# A nanobody on the helices of a Rhodospirillales monooxygenase

The target is an antibiotic biosynthesis monooxygenase from Rhodospirillales.

Target sequence (possibly one domain of the protein): MTGKSMAQGVWQLVRVEVRPDLVEAFLEVQGANAAGSRQEPGCERFQVARARGEEQPGGPAIFYFWEEFRDEAAIDAHRQAPHFQAWKRWLETQPDGAVTRKGIRLEPTGI

Starting nanobody, numbered sequentially along the chain: DVQLQASGGGSVQAGGSLRLSCVASQNIDDLAFMGWYRQVPGSQRERVALIAGSFTEYAGSVEGRFTISRDNAKNSIYLQMNNLKPEDSAVYYCRALLRRFYWGQGTQVTVSS

The two are predicted to dock like this:
Amino acid sequence: MTGKSMAQGVWQLVRVEVRPDLVEAFLEVQGANAAGSRQEPGCERFQVARARGEEQPGGPAIFYFWEEFRDEAAIDAHRQAPHFQAWKRWLETQPDGAVTRKGIRLEPTGI
Amino acid sequence: DVQLQASGGGSVQAGGSLRLSCVASQNIDDLAFMGWYRQVPGSQRERVALIAGSFTEYAGSVEGRFTISRDNAKNSIYLQMNNLKPEDSAVYYCRALLRRFYWGQGTQVTVSS
């Protein structure tokens, strides 16, 4: 055994909270990021979904990204891609707290 | 607030070419999304092309015929439109996405058969 997980791939679950007035812009920027990501050789899946059931009245819109990459090199390539860099820059231009992001690295279990 | 001024529209026969220009009133971050949209009367605006840094994306109906480009020194984006078809006739708008959307005035493109 090489000490790696029993399943191949490197997966990510990303949660993003978006101030309601920024949702249209977010969807365009993330739409481009998702479209570009799906064309990366090392990206096996990239999905963006809205968690309306988790949202509170007057609170942020809540989105989840489900991301599957072949390996660490694929994630590194993704982070260098122009569609990712454009998403990152847009996020950086927002006022503090207007758009927040938290990602969790996951290993497939093979089940 | 940024102002965008689109130009370069006109009339052309099918198979012809036009180049649209859009000048911003101030410098816009190279990684900010800019794009071209078009609208035929009675329809919603549709996205034609987007650019952010080296990222570009095109509507399927124009891919291979249209090219978006950017000249940051002139605060401008362009749309080179080749092999024009009558269905490309529309009012074309440029748009910048900073924190929010900013739209330019439209420029008419008319392609006759």
């Amino acid at each position: 055994m090489t000490g790696k997980s029993m399943a191949q791939g490197v997966w990510q679950l990303v949660r993003v909270e978006v101030r309601p007035d920024l949702v249209e812009a977010f969807l365009e920027v993330q739409g481009a990021n998702a479209a570009g990501s799906r064309q990366e050789p090392g990206c096996e899946r990239f999905q963006v979904a809205r968690a309306r059931g988790e949202e509170q009245p007057g609170g942020p819109a809540i989105f989840y990204f489900w991301e599957e990459f072949r390996d660490e090199a694929a994630i590194d390539a993704h982070r260098q891609a122009p569609h990712f860099q454009a998403w990152k820059r847009w996020l950086e231009t927002q006022p503090d707290g207007a758009v927040t992001r938290k990602g969790i690295r996951l290993e497939p279990t093979g089940i | 607030d940024v102002q965008l001024q689109a130009s370069g529209g006109g009339s052309v026969q099918a198979g012809g070419s036009l180049r649209l220009s859009c000048v911003a009133s101030q410098n816009i971050d190279d990684l900010a999304f800019m794009g071209w949209y078009r609208q035929v009367p009675g329809s919603q605006r549709e996205r034609v092309a987007l650019i952010a840094g080296s990222f570009t994306e095109y509507a399927g109906s124009v891919e291979g015929r249209f090219t978006i480009s950017r000249d940051n020194a002139k605060n401008s984006i362009y749309l080179q439109m080749n092999n024009l078809k009558p269905e490309d006739s529309a009012v074309y708008y440029c748009r910048a996405l900073l924190r929010r959307f900013y739209w330019g005035q439209g420029t008419q493109v008319t392609v006759s058969s």

Every structure and every verdict on binding here was computed from a modelled interface, and nothing was measured.

## CDR1 and CDR3 against the helices

The first design carried the substitutions L31→E in CDR1 and F101→N in CDR3. It was predicted to bind far more weakly, so the starting nanobody remained the reference. There, L31 had rested on the target's Q85 and R89, and F101 on its E24 and A25. The new design had no reliably modelled pose, so its contacts can't be read. One plausible factor is that polar N101 suited the nonpolar surface of A25 less well than phenylalanine, but the two changes were never separated.

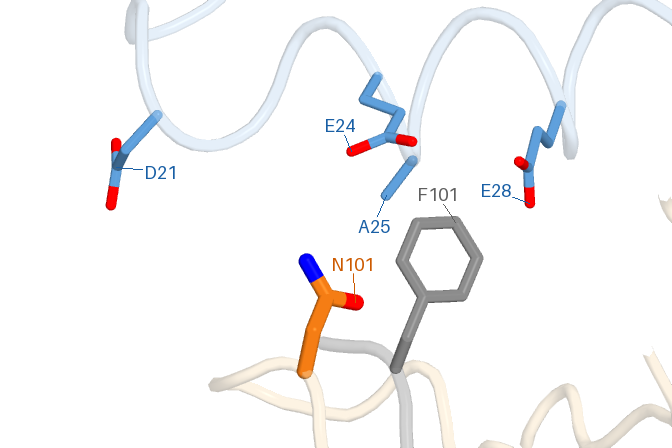
Close-up of F101→N near target residues D21, E24, A25 and E28, with the old side chain in gray, the new one in orange and the target in blue. These views use one predicted model apiece and draw its polar contacts as dashes; a bond that most other predictions lack is treated as absent in the text.

Next came F33→L in CDR1 with F101→L in CDR3. The calculation favored this pair, and it became the new reference. F33 had touched the target's V29, A32 and A86, whereas L33 kept only A32. L101 held on to E24 and A25 and added E28. Elsewhere in CDR3, L97 now packed against W90, and the backbone of R99 hydrogen-bonded to W90 and Q94. These CDR3 gains probably outweighed what position 33 gave up.

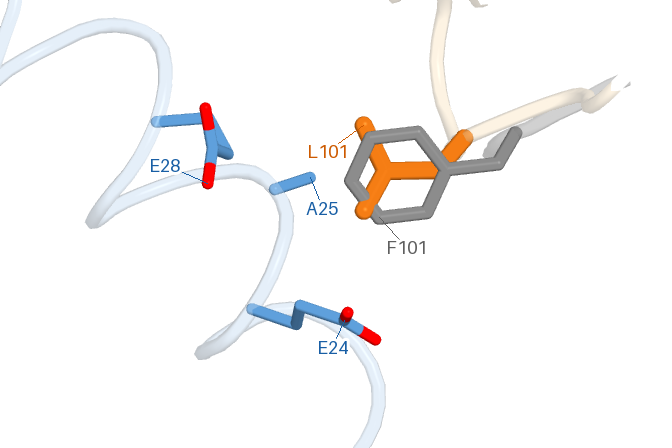
Close-up of F101→L with target residues E24, A25 and E28.

From that reference, the next design combined L98→G and L101→F, both in CDR3. It was disfavored by the calculation, and the reference stood. F101 met the same three target residues as L101 had. At position 98, though, a backbone hydrogen bond to W90 disappeared, leaving G98 with only slight contact to W90 and T93. The salt bridge from the binder's D29 to the target's R89 went too, although R47 gained one with E28. The lost bonds may explain the drop, which can't be pinned on either substitution.

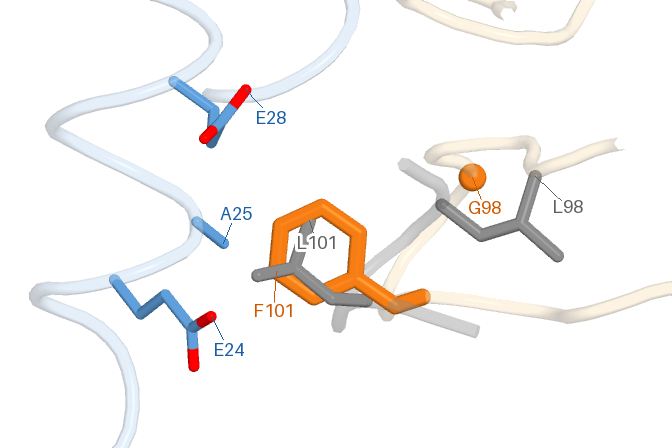
Close-up of L98→G and L101→F with target residues E24, A25 and E28.

A32→V in CDR1 was then paired with R95→Y in CDR3. This design was predicted to boost binding, and it was carried forward as the reference. The binder's A32 had made no steady contact, and V32 only grazed R89. R95 had packed against E28 and formed a salt bridge with it. Y95 kept the packing and swapped the salt bridge for a hydrogen bond. Meanwhile R47, in the framework, formed its own salt bridge with E28. The likely reading is that E28's negative charge was still answered, now from a neighboring position.

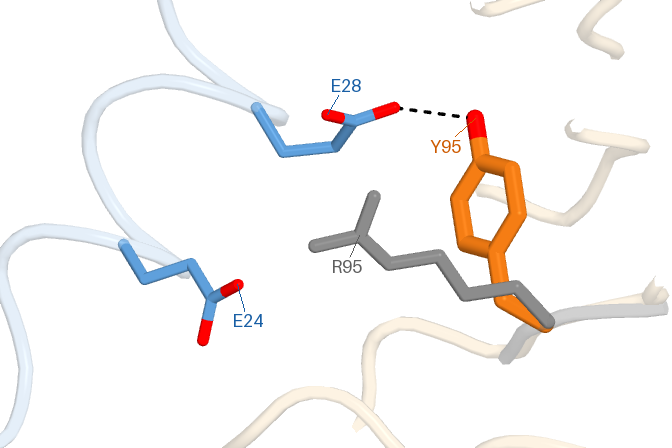
Close-up of R95→Y with target residues E24 and E28.

The following design held two CDR1 substitutions, D29→E and L33→W. The modelled interaction became much weaker, and the reference was kept. D29 had packed on R89 and paired with its charge, while L33 had lightly touched E28, V29 and A32 of the target. No trustworthy pose came out for the new version. Since glutamate keeps the negative charge, the bulk of tryptophan at position 33 is the likelier problem, though that remains a guess.

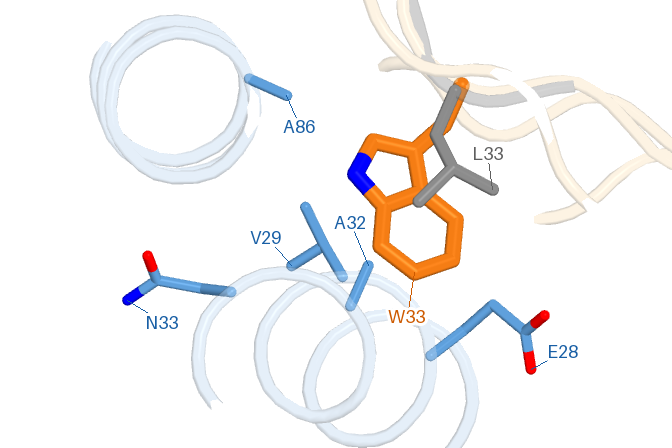
Close-up of L33→W, with the variant laid onto the earlier design's pose, near target residues E28, V29, A32, N33 and A86.

## CDR2 over P82 and H83, with its neighbors

Turning to CDR2, A52→I was tried together with L101→Y in CDR3. This was expected to hurt binding badly, and the reference did not change. A52 had sat lightly against the target's P82 and A86, and L101 had packed on E24, A25 and E28. The model again offered no dependable placement. Isoleucine is much larger than alanine, so crowding at position 52 is possible, but L101→Y may have contributed.

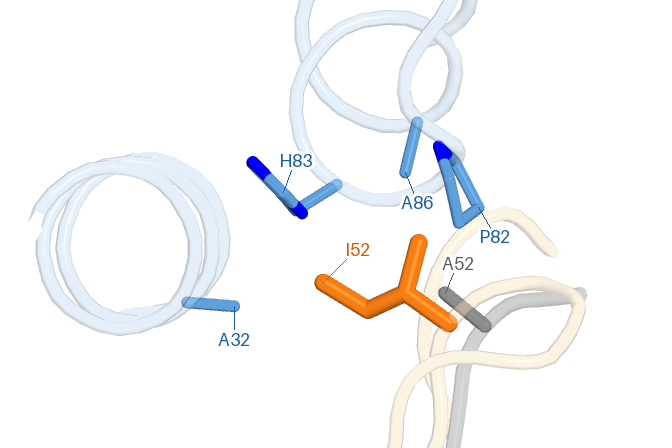
Close-up of A52→I, with the variant laid onto the earlier design's pose, near target residues A32, P82, H83 and A86.

L50→M in CDR2 was next, again with L101→Y. The design was predicted to bind far more weakly, and the reference held. L50 had packed on the target's A32, while M50 only skimmed A32 and E28. Y101 preserved all of L101's packing and added a hydrogen bond to E28. D29 lost its packing and salt bridge with R89, yet V32 gained packing on A86 and W90. This mixed picture doesn't account for so large a fall.

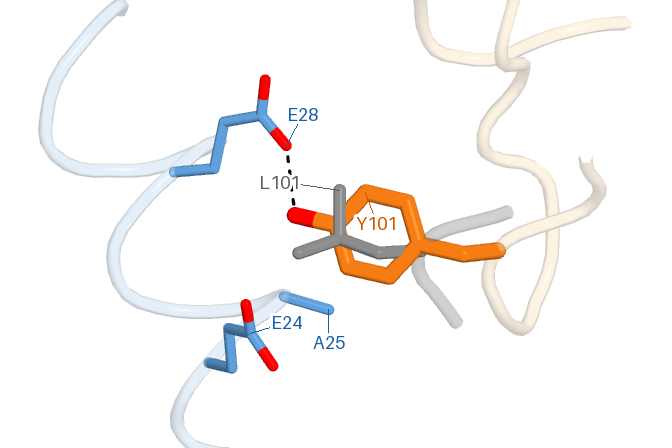
Close-up of L101→Y with target residues E24, A25 and E28.

Another design joined A52→P in CDR2 to Y95→R in CDR3. It was strongly disfavored by the calculation, leaving the reference in place. P52 lost the light touch on P82 and A86 and brushed A32 of the target instead. R95 formed a salt bridge with E28, but R47 lost the one it had, and Y37 no longer packed there. One positive charge seems to have replaced another at E28, with little net gain.

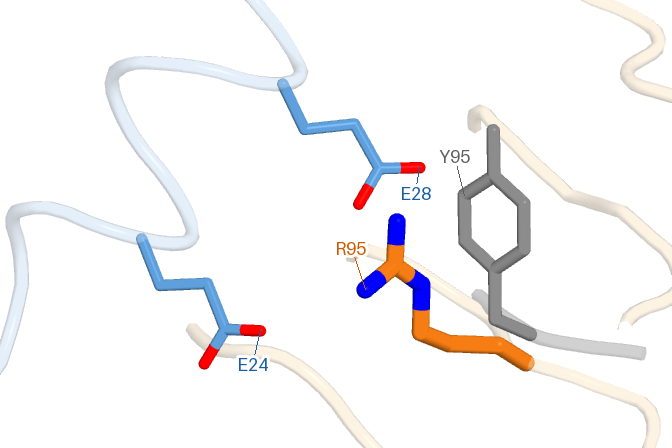
Close-up of Y95→R with target residues E24 and E28.

S54→F in CDR2 was then combined with L101→A in CDR3. Binding was predicted to diminish greatly, and the reference stayed. S54 had been at the margin, just touching P82, whereas L101 had covered E24, A25 and E28. No pose could be relied on here. Alanine is probably too short to cover what leucine covered, although the effect of F54 can't be ruled out.

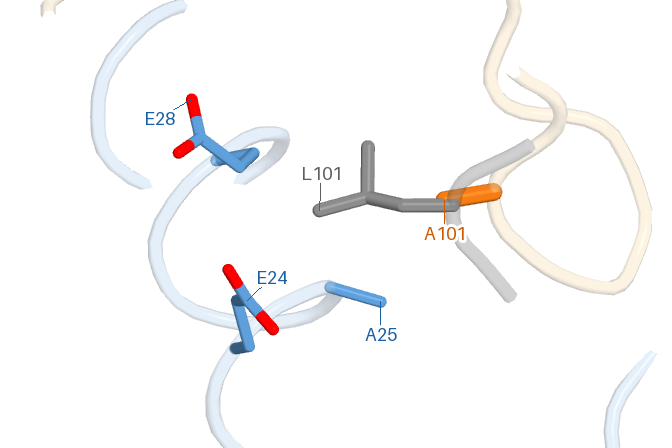
Close-up of L101→A with target residues E24, A25 and E28.

The next pair lay wholly in CDR2: G53→D and F55→K. The modelled interaction weakened sharply, and the reference was retained. F55 had spread across the target's A32, A35, G36, P82 and H83, and K55 kept only P82. G53's faint contact with P82 vanished as well. The backbones of D29 and L31 gained hydrogen bonds to R89, while D29's salt bridge was lost. A charged lysine is likely a poor match for this largely nonpolar patch.

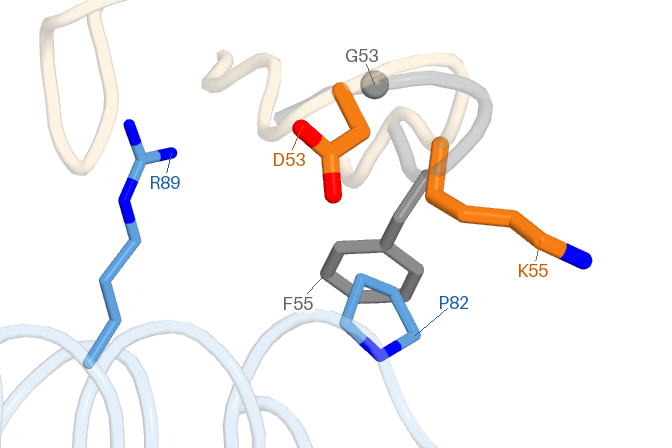
Close-up of G53→D and F55→K, with the old binder laid onto the new pose, near target residues P82 and R89.

S54→L followed, with L101→Y once more. This design was expected to bind much more weakly, so the reference remained. L54 touched P82 no more firmly than S54 had. Y101 kept L101's packing and added a hydrogen bond to E28, and L33 packed on E28 too. On contacts alone, this should have looked at least as good, so the listed interactions don't explain the result.

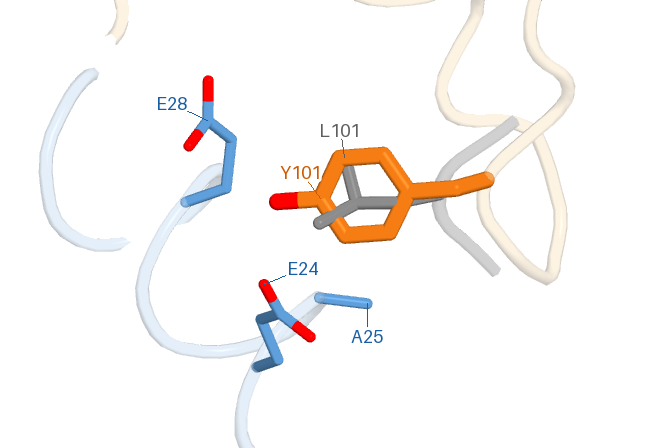
Close-up of L101→Y, here alongside S54→L, with target residues E24, A25 and E28.

E57→L, at the edge of CDR2, was paired with Y95→R. The calculation showed essentially no change, and the design was not carried forward. L57 packed on the target's A35, which E57 had merely grazed. R95 made salt bridges with both E24 and E28, replacing the tyrosine's packing and hydrogen bond. The backbones of D29, D30 and L31 bonded to R89, while D29's side chain let go of it. Gains and losses may simply have canceled.

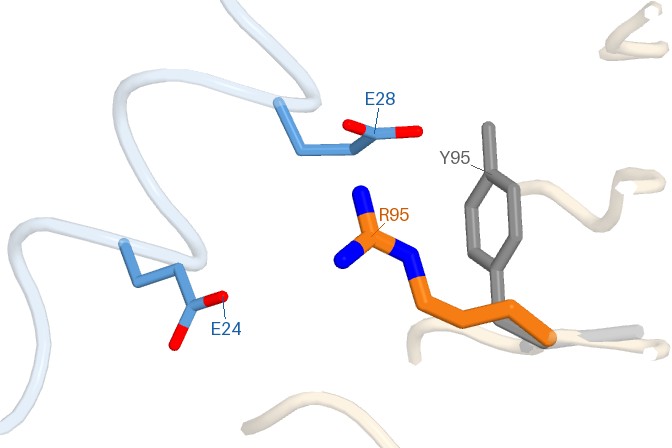
Close-up of Y95→R, here alongside E57→L, with target residues E24 and E28.

L31→D in CDR1 was tested with F55→W in CDR2. The pair was predicted to diminish binding by a wide margin, and the reference stood. L31 had packed on P82 and Q85, and D31 instead formed a salt bridge with R89. W55 kept the target's A32, P82 and H83 but lost A35 and G36. The new charge pair apparently did not repay the nonpolar contact given up across the two positions.

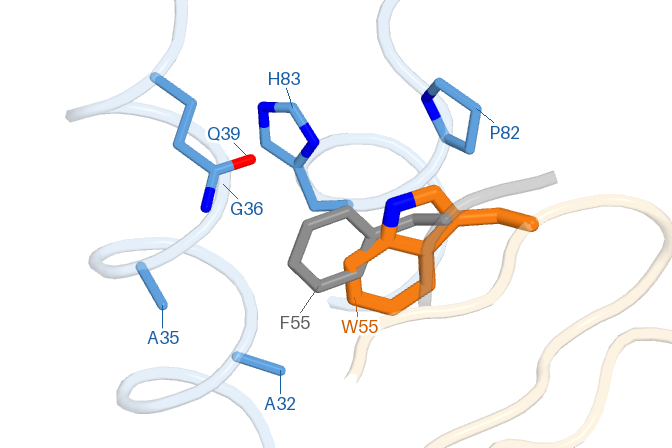
Close-up of F55→W with target residues A32, A35, G36, Q39, P82 and H83.

## CDR3 between E28 and W90

Two neighboring CDR3 arginines changed in the next design, R99→F and R100→T. It was predicted to bind more tightly and became the reference. R99 had sat near the target's R19, a like charge, while packing on P95. F99 packed on T93 instead and kept both backbone hydrogen bonds, to W90 and Q94. T100 grazed L22 and A25 just as R100 had. Relief from the repulsion at R19 is a reasonable explanation. In CDR1, the backbones of D29, D30 and L31 now bonded to R89, in place of D29's salt bridge.

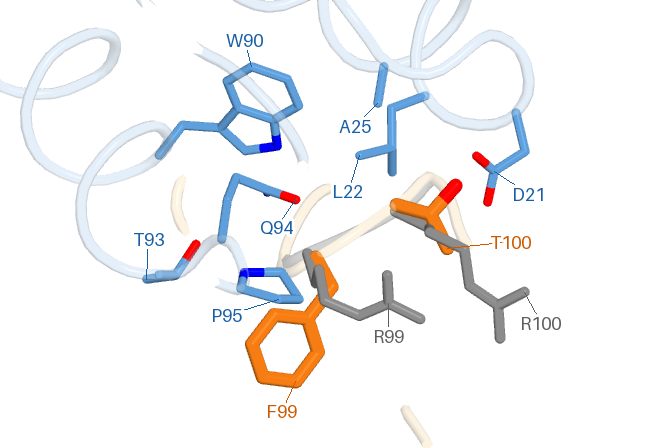
Close-up of R99→F and R100→T with target residues D21, L22, A25, W90, T93, Q94 and P95.

Y95→W and L101→V, also in CDR3, came next. The calculation disfavored them heavily, and the reference was unchanged. W95 still packed on E28 but lacked tyrosine's hydrogen bond. V101 reached only A25, missing E24 and E28. D29 recovered its salt bridge with R89, but the three CDR1 backbone bonds were gone. Valine's shorter side chain probably covered too little, with W95 a possible contributor.

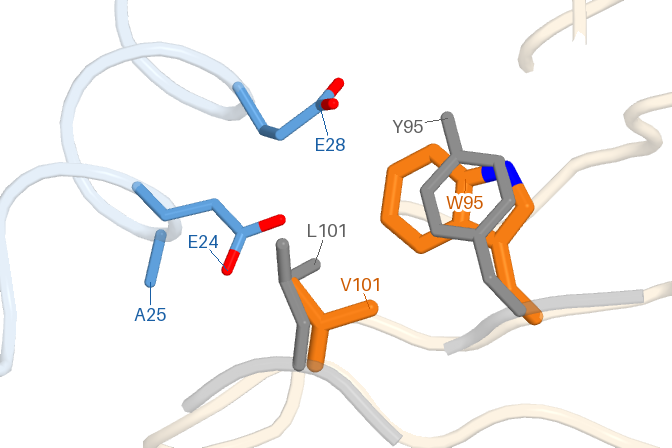
Close-up of Y95→W and L101→V with target residues E24, A25 and E28.

L50→M then returned, this time with Y95→E. The modelled interaction became far weaker, and the reference stayed. L50 had packed on the target's A32, and Y95 had both packed on and hydrogen-bonded to E28. The new pose was too uncertain to interpret. Glutamate facing E28 would set two negative charges against each other, a likely cause, though M50 may have mattered too.

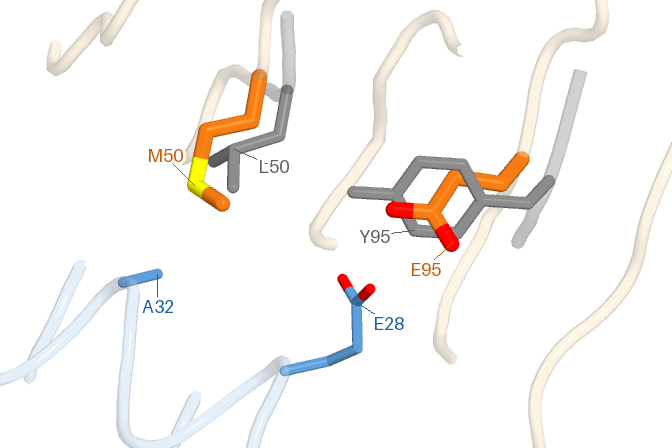
Close-up of L50→M and Y95→E with target residues E28 and A32.

Y95→R was also combined with F99→R. This design was expected to hurt binding, and the reference was kept. R95 made salt bridges with E24 and E28, but R99 lost F99's packing on T93 and again sat near the like charge of R19. L50 no longer packed on the target's A32, nor L101 on E28. Renewed repulsion at R19 probably offset the attraction gained at position 95.

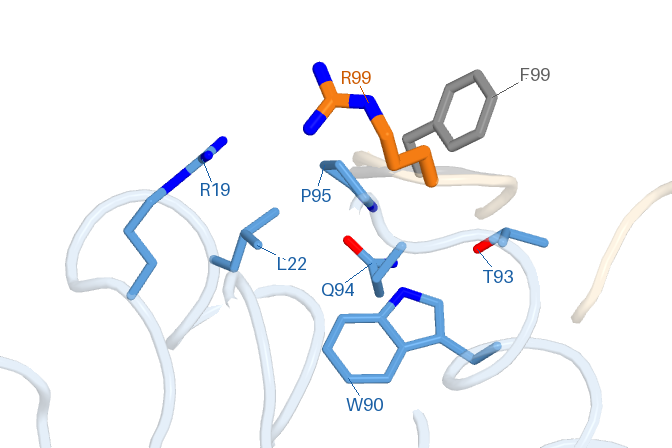
Close-up of F99→R with target residues R19, L22, W90, T93, Q94 and P95.

D29→S in CDR1 was joined with L97→F in CDR3. Binding was predicted to fall steeply, and the reference did not move. D29 had bonded to R89 through its backbone, and L97 had packed on A25, V29 and W90. No settled pose emerged. Phenylalanine may have been too bulky where leucine had fitted among those three residues, but the serine's part is unknown.

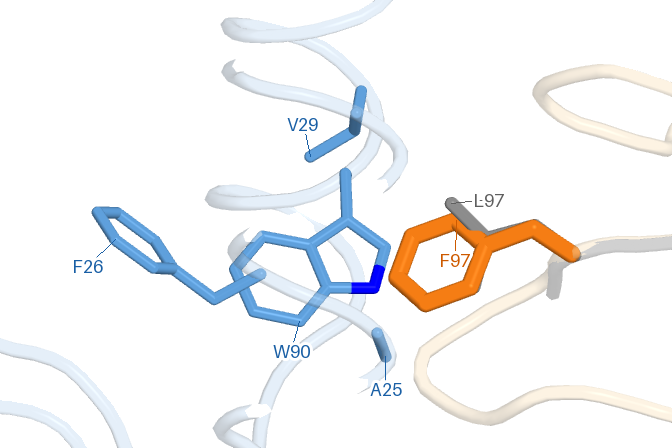
Close-up of L97→F, with the variant laid onto the earlier design's pose, near target residues A25, F26, V29 and W90.

## The whole interface

The best design overall was therefore the one that introduced F99 and T100, on top of L33, L101, V32 and Y95. It was predicted to bind far more tightly than the starting nanobody, with a confidently modelled interface.

Best design: DVQLQASGGGSVQAGGSLRLSCVASQNIDDLVLMGWYRQVPGSQRERVALIAGSFTEYAGSVEGRFTISRDNAKNSIYLQMNNLKPEDSAVYYCYALLFTLYWGQGTQVTVSS

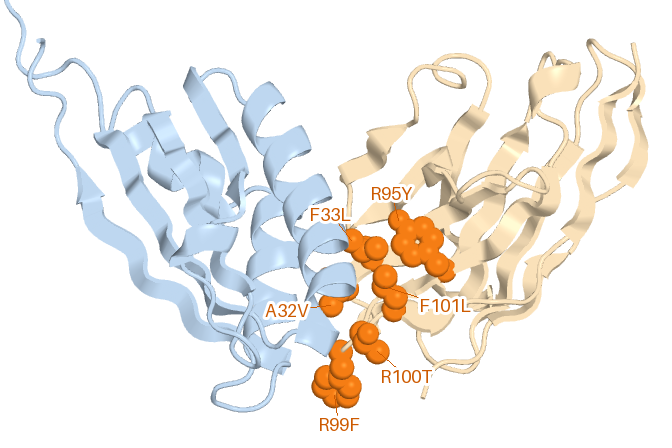
The whole final complex, with the target in pale blue, the binder in pale orange and the side chains that differ from the start as orange spheres.

## What this target wants from a binder

The predictions favor a mostly nonpolar surface with a few well-placed polar contacts. In CDR3, leucine was the best residue tried at 101, against E24, A25 and E28; asparagine, alanine, valine, tyrosine and phenylalanine all appeared in disfavored designs. L97 and L98 are best left alone near W90. Position 95 favors tyrosine, which can pack on and hydrogen-bond to E28. Arginine there was at best neutral, and glutamate is one to avoid. Position 99 favors an aromatic residue over arginine, away from the charge of R19.

In CDR2, F55 suits the patch formed by A32, A35, G36, P82 and H83, where lysine and tryptophan both fared badly. L50 and the small residues at 52, 53 and 54 also look worth keeping. In CDR1, the predictions favor leucine at 33, no acid at 31, and aspartate at 29 near R89.

Nearly every lesson carries the same doubt, because the substitutions came in pairs and their separate effects were not isolated. Extra contacts alone were also no guarantee of a better prediction, as Y101 showed.